A protein surface that mixes exposed backbone, nonpolar side chains and charges poses a problem of compensation: each polar group that a binder strips of water needs a new partner, and each nonpolar patch needs a cover of matching shape. The surface here belongs to a toxin from Caedibacter taeniospiralis, and the binder is a nanobody of 126 residues. Structures and outcomes alike are computed, with no affinity measurement behind them.

Target sequence: MKFKYSEEKNSWLLEQRGIGFAEMITEIEKGNIIDIVMHTNQTRYPHQRVMRILCLGTVYCVPYVKETEDVFFLKTLYPSRKATKEYLRQLKEE

Starting nanobody: QVQLVESGGGSVQAGGSLRLSCAASGNINEDTNFGWFRQAPGKEREGVAALNNALNIPYYADSVKGRFTVSLDNAKNTVYLQMNSLKPEDTALYYCAAFIRSGPIGTMNPKYVDYWGQGTQVTVSA

Predicted complex (target, then binder):
């Protein structure tokens, strides 16, 4: 299993959001993918899927493209307050 | 609903191999995740392996890394656990599991499991 990404995009994410793809890949390897959903903007990004990853108490959305059966290109990442709240609520109802 | 039927359990001497199978049927799809858990007498059920189906990413308990391999045959909807270099401490009832709800399946916490099989016994003698 191989994850690829733009180095330019990664640098931008680190500068602007303090977190990049390496952190996401680390959490993927730890088993912290909570689900995979369809991209909310199917008009602009038809059939694109999004990993939702738990990292440091926050759920991050990571849109990706499947290049081969074993290679995934990570497009960007952004935190989701809605997904974070939903996940934390699920935990408390346990 | 989801049904899980395990097979392939049995007795083997230490150092041997077994392959467990789990036939999955019912309301499953390409995003359904699977796992294997085990329970020895007097112990809590523990995670052995889990598989993120969509990404084909396996996760393993430290005690089985390098010895066990989880895989899925999507055409047959059958999950496998290949167990090599078996040890007496691997003796347990092995359960197939399906994960439907959102949750970090790689942590192999039983609370995220939505469906269980009935279990298949693995006995490893010294």
């Amino acid at each position: 299993m191989k994850f690829k990404y733009s180095e330019e995009k990664n640098s931008w994410l680190l500068e602007q959001r303090g977190i990049g793809f390496a952190e996401m890949i680390t959490e993927i390897e730890k088993g912290n993918i909570i689900d995979i959903v369809m991209h909310t903007n199917q008009t602009r990004y038809p059939h694109q899927r999004v990993m939702r990853i738990l990292c440091l108490g926050t759920v991050y959305c990571v849109p990706y493209v499947k290049e081969t059966e074993d290679v995934f290109f990570l497009k960007t990442l952004y935190p989701s307050r809605k997904a974070t709240k939903e996940y934390l609520r699920q935990l408390k109802e346990e | 609903q989801v049904q899980l039927v395990e097979s392939g359990g049995g007795s083997v001497q230490a150092g041997g191999s077994l392959r467990l199978s789990c036939a999955a049927s019912g309301n499953i799809n390409e995003d359904t995740n699977f796992g294997w858990f085990r329970q020895a007498p007097g112990k809590e059920r523990e995670g052995v392996a889990a598989l993120n189906n969509a990404l084909n990413i396996p996760y393993y308990a430290d005690s089985v890394k390098g010895r066990f391999t989880v895989s899925l045959d999507n055409a047959k909807n059958t999950v496998y656990l290949q167990m090599n270099s078996l040890k007496p401490e691997d003796t347990a009832l092995y359960y197939c599991a399906a994960f439907i709800r959102s949750g970090p399946i790689g942590t192999m916490n039983p609370k995220y499991v939505d469906y269980w099989g009935q279990g298949t016994q693995v006995t490893v003698s010294a």

Residues are numbered sequentially along each chain, without an antibody numbering scheme. Each step makes a substitution in the template, the best design so far.

## Step 1: position 102

Serine 102 to threonine adds a methyl group in the binder's CDR3 loop. The serine packs against and hydrogen-bonds to target Asp35, and makes a backbone hydrogen bond with Gln90. Neither template nor variant is predicted to be the better binder, so the template stays. Threonine keeps these interactions, probably because the hydroxyl survives, and adds packing on target Ile34 and Tyr87. Binder Arg101 also gains a salt bridge to target Glu94.

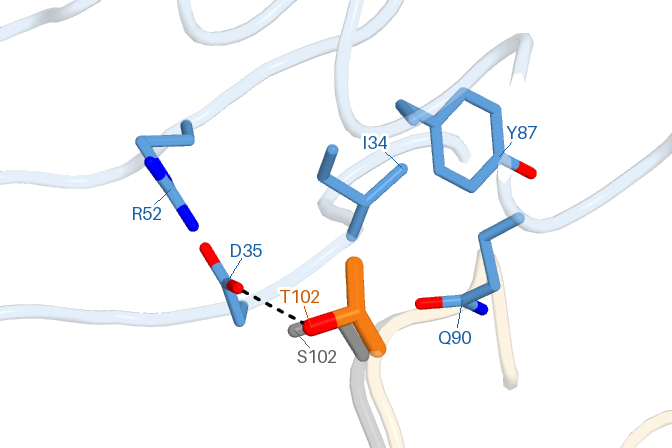
Serine 102 to threonine near target Asp35 and Gln90, with the old side chain gray, the new one orange and target residues blue. In every panel, a dashed line is a polar contact in that particular model; the text counts only contacts that most of the models share.

## Step 2: position 104

Proline 104 to arginine replaces a CDR3 ring that rests on target Asn32, Ile34 and Tyr87. Predicted binding is lower. Arginine hydrogen-bonds to target Asn32, Tyr87 and the Ile33 backbone, but binder Ser102 loses its hold on Asp35 and Gln90. Proline's rigidity may be what keeps that neighbor in place.

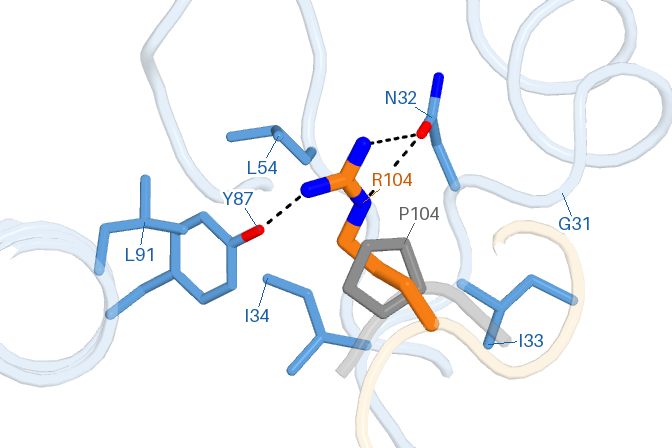
Proline 104 to arginine among target Asn32, Ile33, Ile34 and Tyr87.

## Step 3: position 55

Leucine 55 to tyrosine alters a CDR2 residue that nestles against target Ile36, Met51, Tyr64 and Phe72. In the model, this makes the binder far less sticky toward the target. No reliable bound arrangement emerges. The hydrophobic patch probably fits a branched aliphatic group more readily than a long ring with a polar tip.

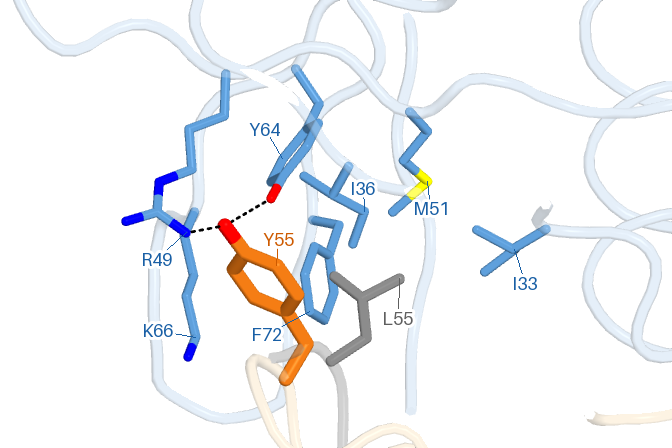
Leucine 55 to tyrosine beside target Ile36, Met51, Tyr64 and Phe72.

## Step 4: position 105

Isoleucine 105 to valine shortens a CDR3 side chain that only grazes target Gly31 and Ile33. The computed result is tighter binding, and the variant becomes the template. Valine makes the same faint contacts, while binder Arg101 gains a salt bridge to target Glu94. That bridge also appeared in step 1 without benefit, so the contacts leave the gain unexplained.

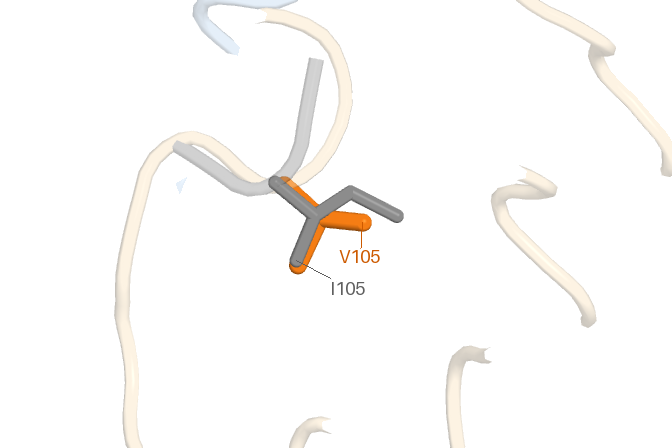
Isoleucine 105 to valine, with no target residue close enough to draw.

## Step 5: position 112

Tyrosine 112 to glycine removes a CDR3 ring that lies against target Leu91. Of the two designs, the template is by far the better predicted binder. Glycine makes no lasting contact, and although binder Tyr59 picks up target Lys30, Ser102 loses its packing on Asp35 and its bond to Gln90. The ring may brace the loop as well as cover the leucine.

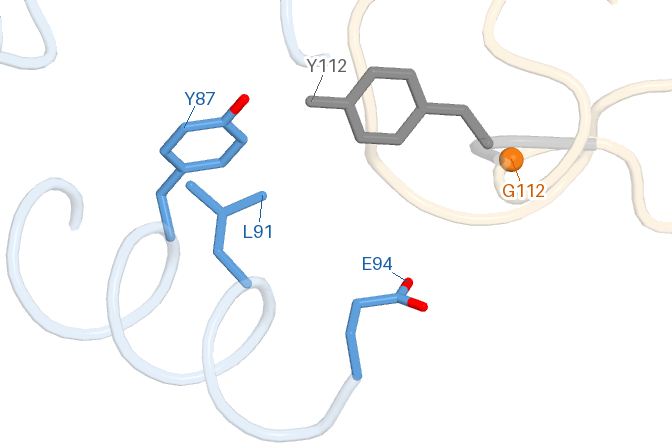
Tyrosine 112 to glycine near target Tyr87, Leu91 and Glu94.

## Step 6: position 106

Glycine 106 to serine adds a small side chain where the CDR3 backbone hydrogen-bonds to the backbone of target Gly31. Predicted binding is much lower. The model cannot place the variant with confidence. Such a close approach of main chains may leave little room, or require backbone angles that favor glycine.

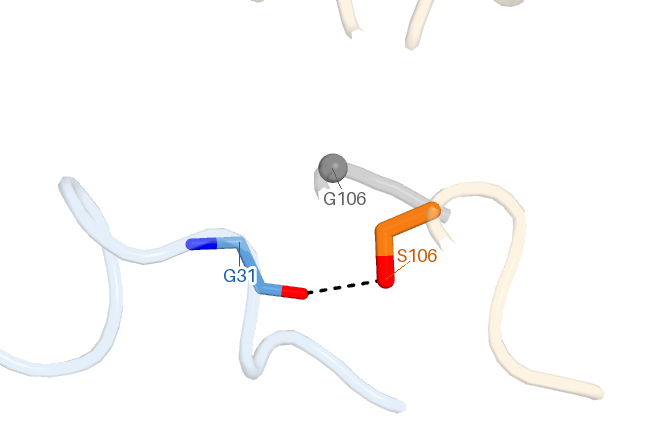
Glycine 106 to serine next to target Gly31.

## Step 7: position 106

Glycine 106 to asparagine puts an amide at the same backbone contact with target Gly31. The binder is modelled as far less sticky, and its placement is uncertain. Asparagine can often adopt backbone angles typical of glycine, so the result hints that space matters here.

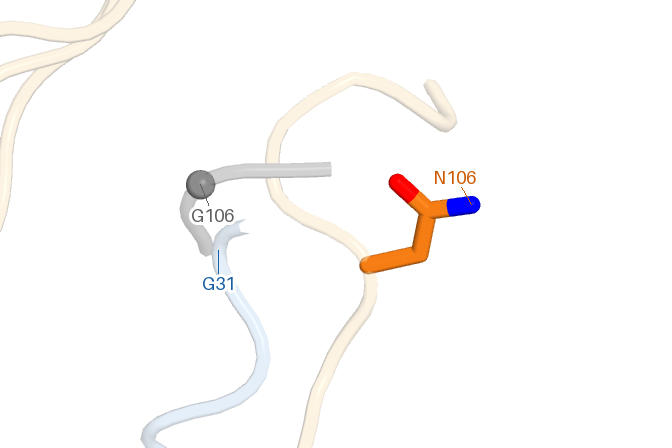
Glycine 106 to asparagine near target Gly31, with the variant laid onto the earlier design's pose.

## Step 8: position 55

Leucine 55 to tyrosine returns, now in the template carrying Val105, with the leucine still on target Ile36, Met51, Tyr64 and Phe72. The calculation gives much weaker binding. Again no dependable complex forms, consistent with a local misfit that the CDR3 change does not relieve.

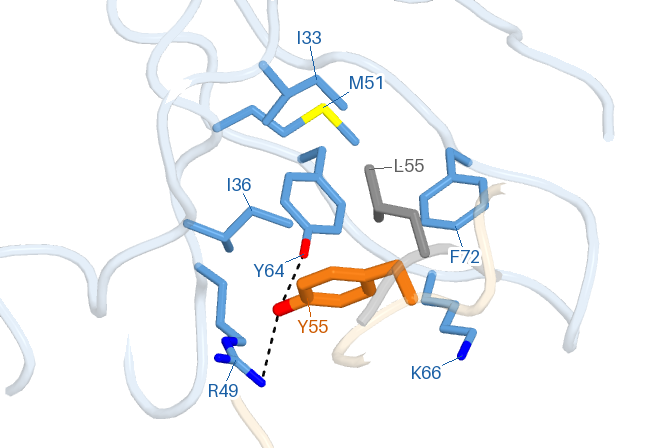
Leucine 55 to tyrosine in the Val105 template, beside target Ile36, Met51, Tyr64 and Phe72.

## Step 9: position 106

Glycine 106 to arginine brings a long, positive side chain to the backbone link with target Gly31. The predicted advantage lies heavily with the template. The variant has no well-defined bound position. Repulsion from target Lys30 is conceivable, but crowding would explain the neutral replacements too.

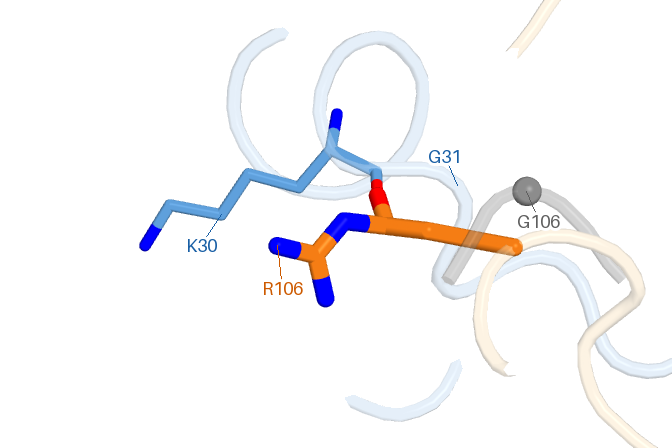
Glycine 106 to arginine near target Lys30 and Gly31.

## Step 10: position 52

Asparagine 52 to glutamine lengthens a CDR2 side chain that just brushes target Ile33. Predicted binding is higher, and Gln52 joins the template. Glutamine lightly touches both Ile33 and Ile36. Its extra methylene may fill a gap at this nonpolar edge, though such faint contacts are thin evidence.

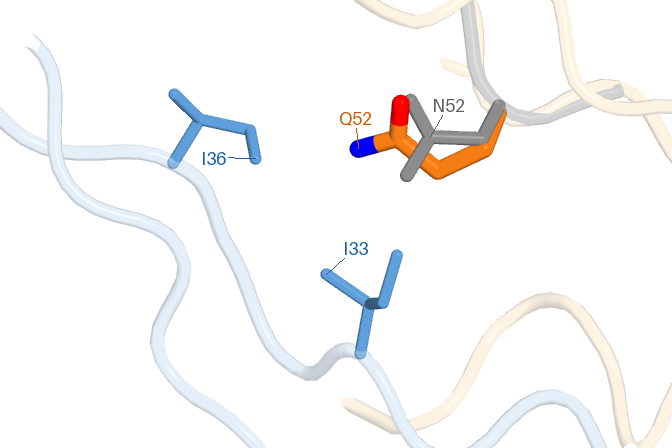
Asparagine 52 to glutamine near target Ile33 and Ile36.

## Step 11: position 59

Tyrosine 59 to methionine replaces a CDR2 residue that hydrogen-bonds to the backbone of target Ile28 and packs against Glu29 and Gly31. The substitution is predicted to leave the binder far less sticky. No trustworthy complex results. Methionine has neither the hydroxyl nor the flat ring, and either loss could be responsible.

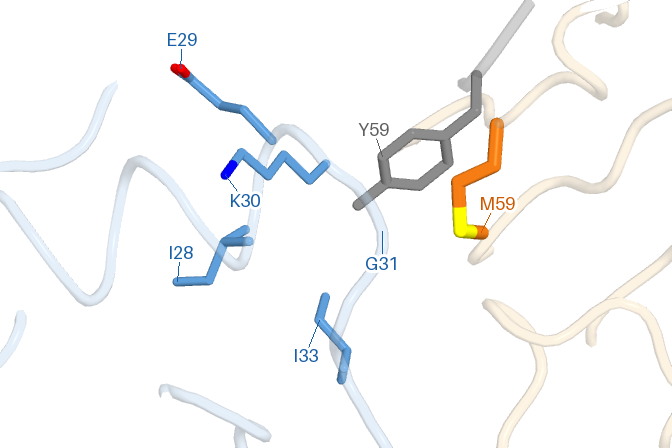
Tyrosine 59 to methionine beside target Ile28, Glu29 and Gly31.

## Step 12: position 102

Serine 102 to asparagine exchanges the hydroxyl for an amide at the binder residue that bonds to target Asp35 and Gln90. Computed binding is weaker. Asparagine loses those bonds and only skims Ile34 and Gln90. An amide can donate hydrogen bonds, but its reach and geometry apparently do not suit this aspartate.

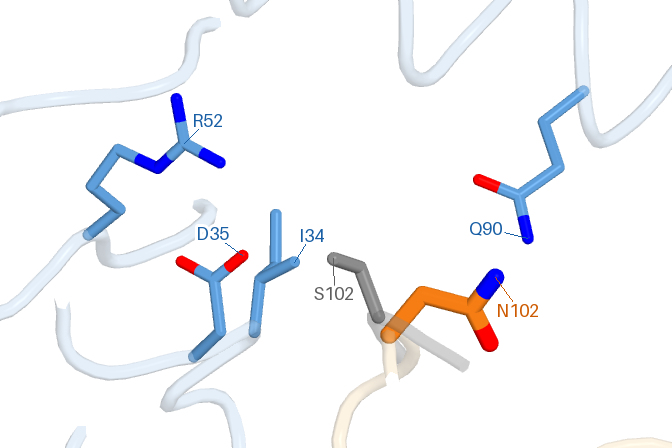
Serine 102 to asparagine near target Ile34, Asp35 and Gln90.

## Step 13: position 103

Glycine 103 to arginine adds a charged side chain where the CDR3 backbone hydrogen-bonds to the backbone of target Ile34. Of the two, the variant is the better predicted binder, and it becomes the template.

Arginine preserves the backbone bond, lies along target Leu91 and forms a salt bridge with Glu94. Its hydrocarbon stem and positive tip suit these neighbors, which probably outweighs the contacts lost from binder Ser102 to Gln90 and from binder Tyr112 to Leu91. A glycine at an interface can thus sometimes offer usable space.

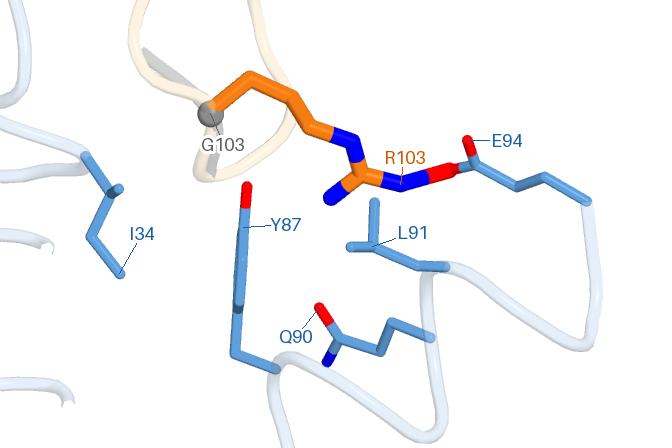
Glycine 103 to arginine with target Ile34, Leu91 and Glu94.

## Step 14: position 102

Serine 102 to tyrosine moves the hydroxyl that engages target Asp35 to the end of a ring. Predicted binding is much lower. Tyrosine packs against Asp35 and Gln90 without the hydrogen bond, and binder Tyr59 slips off target Glu29. The hydroxyl probably has to sit close to the backbone to reach its partner.

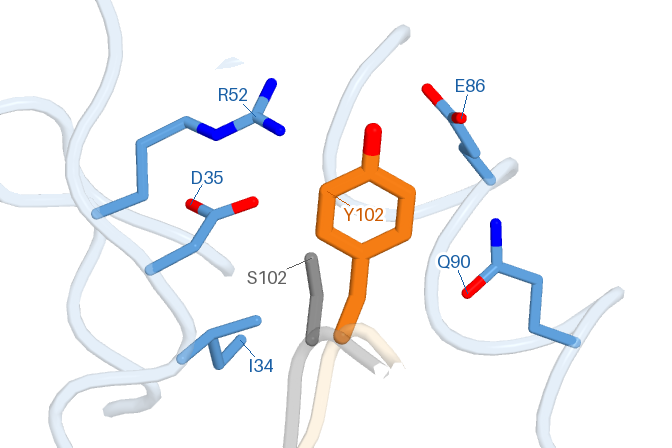
Serine 102 to tyrosine near target Asp35, Arg52 and Gln90.

## Step 15: position 31

Aspartate 31 to tryptophan replaces the binder's CDR1 salt bridge partner for target Arg49. The modelled binder is about as sticky as before, and the template stays. Tryptophan packs against target Ile36 and Arg49. This may offset the lost ion pair, or the pair may contribute little.

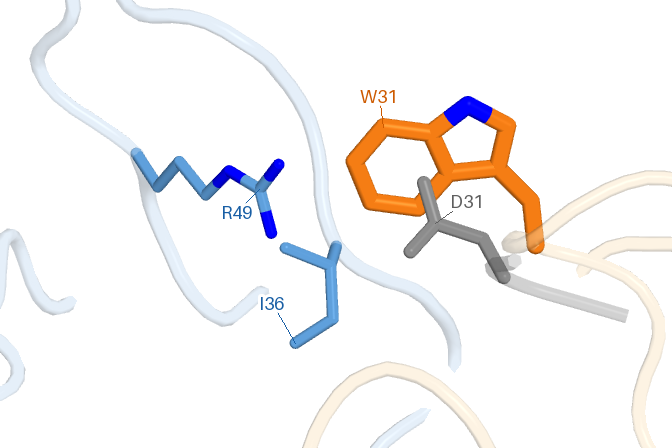
Aspartate 31 to tryptophan beside target Ile36 and Arg49.

## Step 16: position 102

Serine 102 to phenylalanine puts a nonpolar ring in place of the hydroxyl bonded to target Asp35. The computation yields much weaker binding. The ring touches target Ile34, Asp35, Arg52, Glu86, Tyr87 and Gln90, but the hydrogen bond is gone and binder Tyr59 loses contact with Glu29. Broad packing seems unable to repay the cost of covering charges without partnering them.

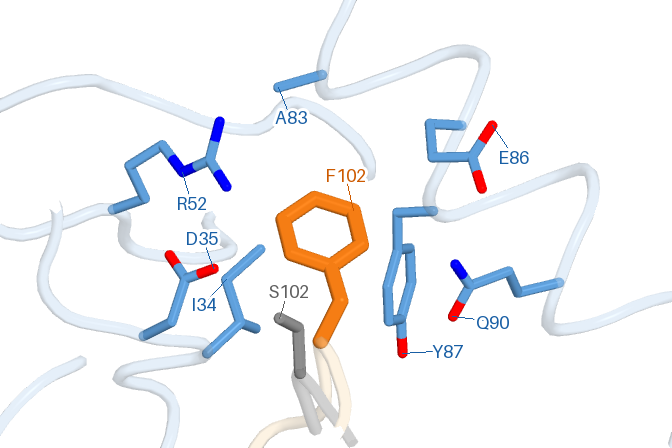
Serine 102 to phenylalanine among target Asp35, Arg52, Glu86, Tyr87 and Gln90.

## Step 17: position 106

Glycine 106 to glutamate introduces a negative charge at the backbone link to target Gly31. The template is predicted to be much the better binder. Glutamate keeps the backbone bond and packs on Gly31, and binder Val105 now bonds to that backbone too, but Arg101 loses its bridge to target Glu94. Taken with the other replacements, this suggests that a side chain disturbs the loop's seating whatever its charge.

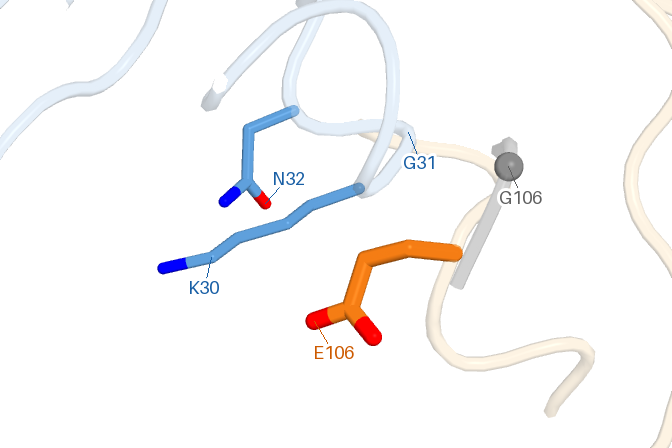
Glycine 106 to glutamate near target Lys30, Gly31 and Asn32.

## Step 18: position 31

Aspartate 31 to threonine removes the binder charge paired with target Arg49. Predicted binding is steady, and the template is kept. Threonine makes no persistent contact, so the salt bridge appears dispensable even without compensating packing, perhaps because water competes well for both charges.

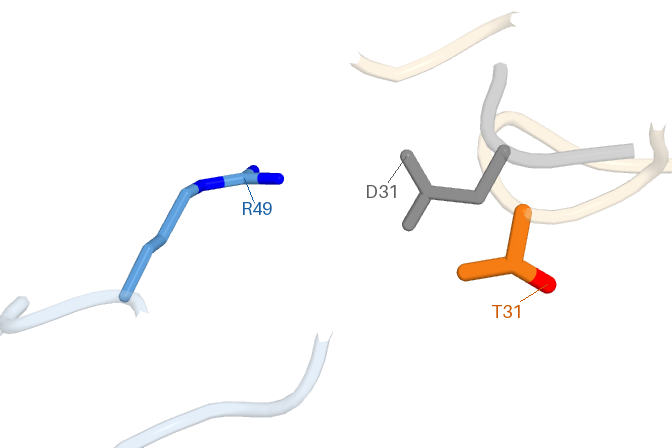
Aspartate 31 to threonine near target Arg49.

## Step 19: position 105

Valine 105 to isoleucine restores the original CDR3 residue where valine lightly touches target Gly31 and Ile33. This leaves the modelled binder no more or less sticky, and valine is retained. Isoleucine makes the same marginal contacts. The advantage seen in step 4 may therefore depend on the rest of the sequence.

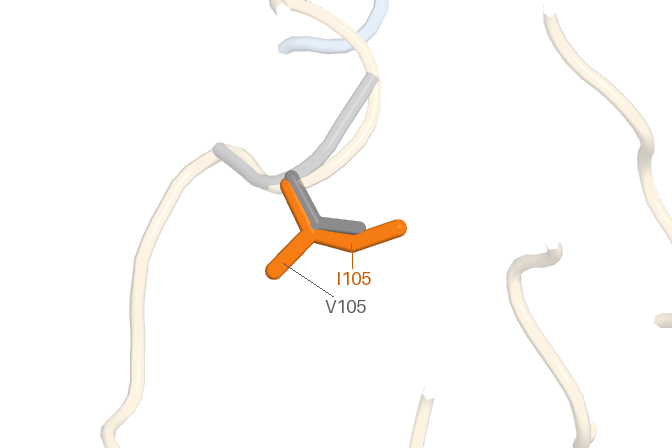
Valine 105 to isoleucine, with no target residue near enough to be shown.

## What the site asks of a binder

The best design carries asparagine 52 to glutamine, glycine 103 to arginine and isoleucine 105 to valine. It is predicted to bind far better than the starting nanobody, with a confidently modelled interface.

Final nanobody: QVQLVESGGGSVQAGGSLRLSCAASGNINEDTNFGWFRQAPGKEREGVAALQNALNIPYYADSVKGRFTVSLDNAKNTVYLQMNSLKPEDTALYYCAAFIRSRPVGTMNPKYVDYWGQGTQVTVSA

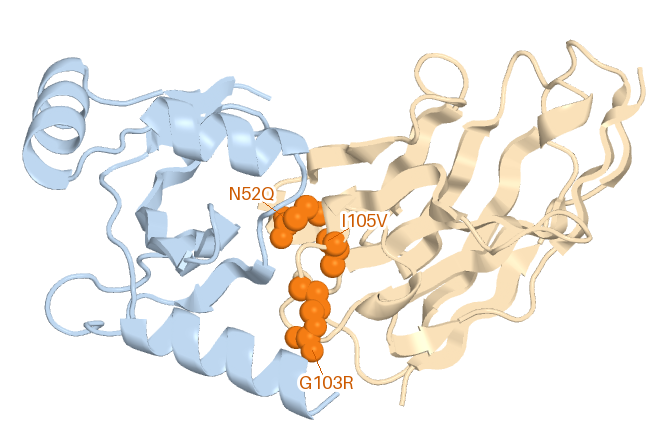
The final complex, with the target pale blue, the binder pale orange and the side chains that differ from the start as orange spheres.

The predictions favor a CDR3 that pairs its backbone with target Ile34 and Gly31. Within that loop they favor a short hydroxyl side chain at 102 for target Asp35, arginine at 103 for Leu91 and Glu94, proline at 104 against Ile34 and Tyr87, and glycine at 106. Tyr112 is best kept, although its direct contact fades once Arg103 is present.

In CDR2, they favor Leu55 on the target's hydrophobic patch, Tyr59 at the backbone of target Ile28, and glutamine over asparagine at 52. Binder position 31 tolerates quite different side chains, and 105 accepts valine or isoleucine in the final context.

The changes to avoid are a side chain at 106, an amide or aromatic ring at 102, tyrosine at 55, arginine at 104, and loss of the tyrosine at 59 or 112. Added contacts appear to help only when the binder's close backbone fit and its hydrogen bond to target Asp35 survive.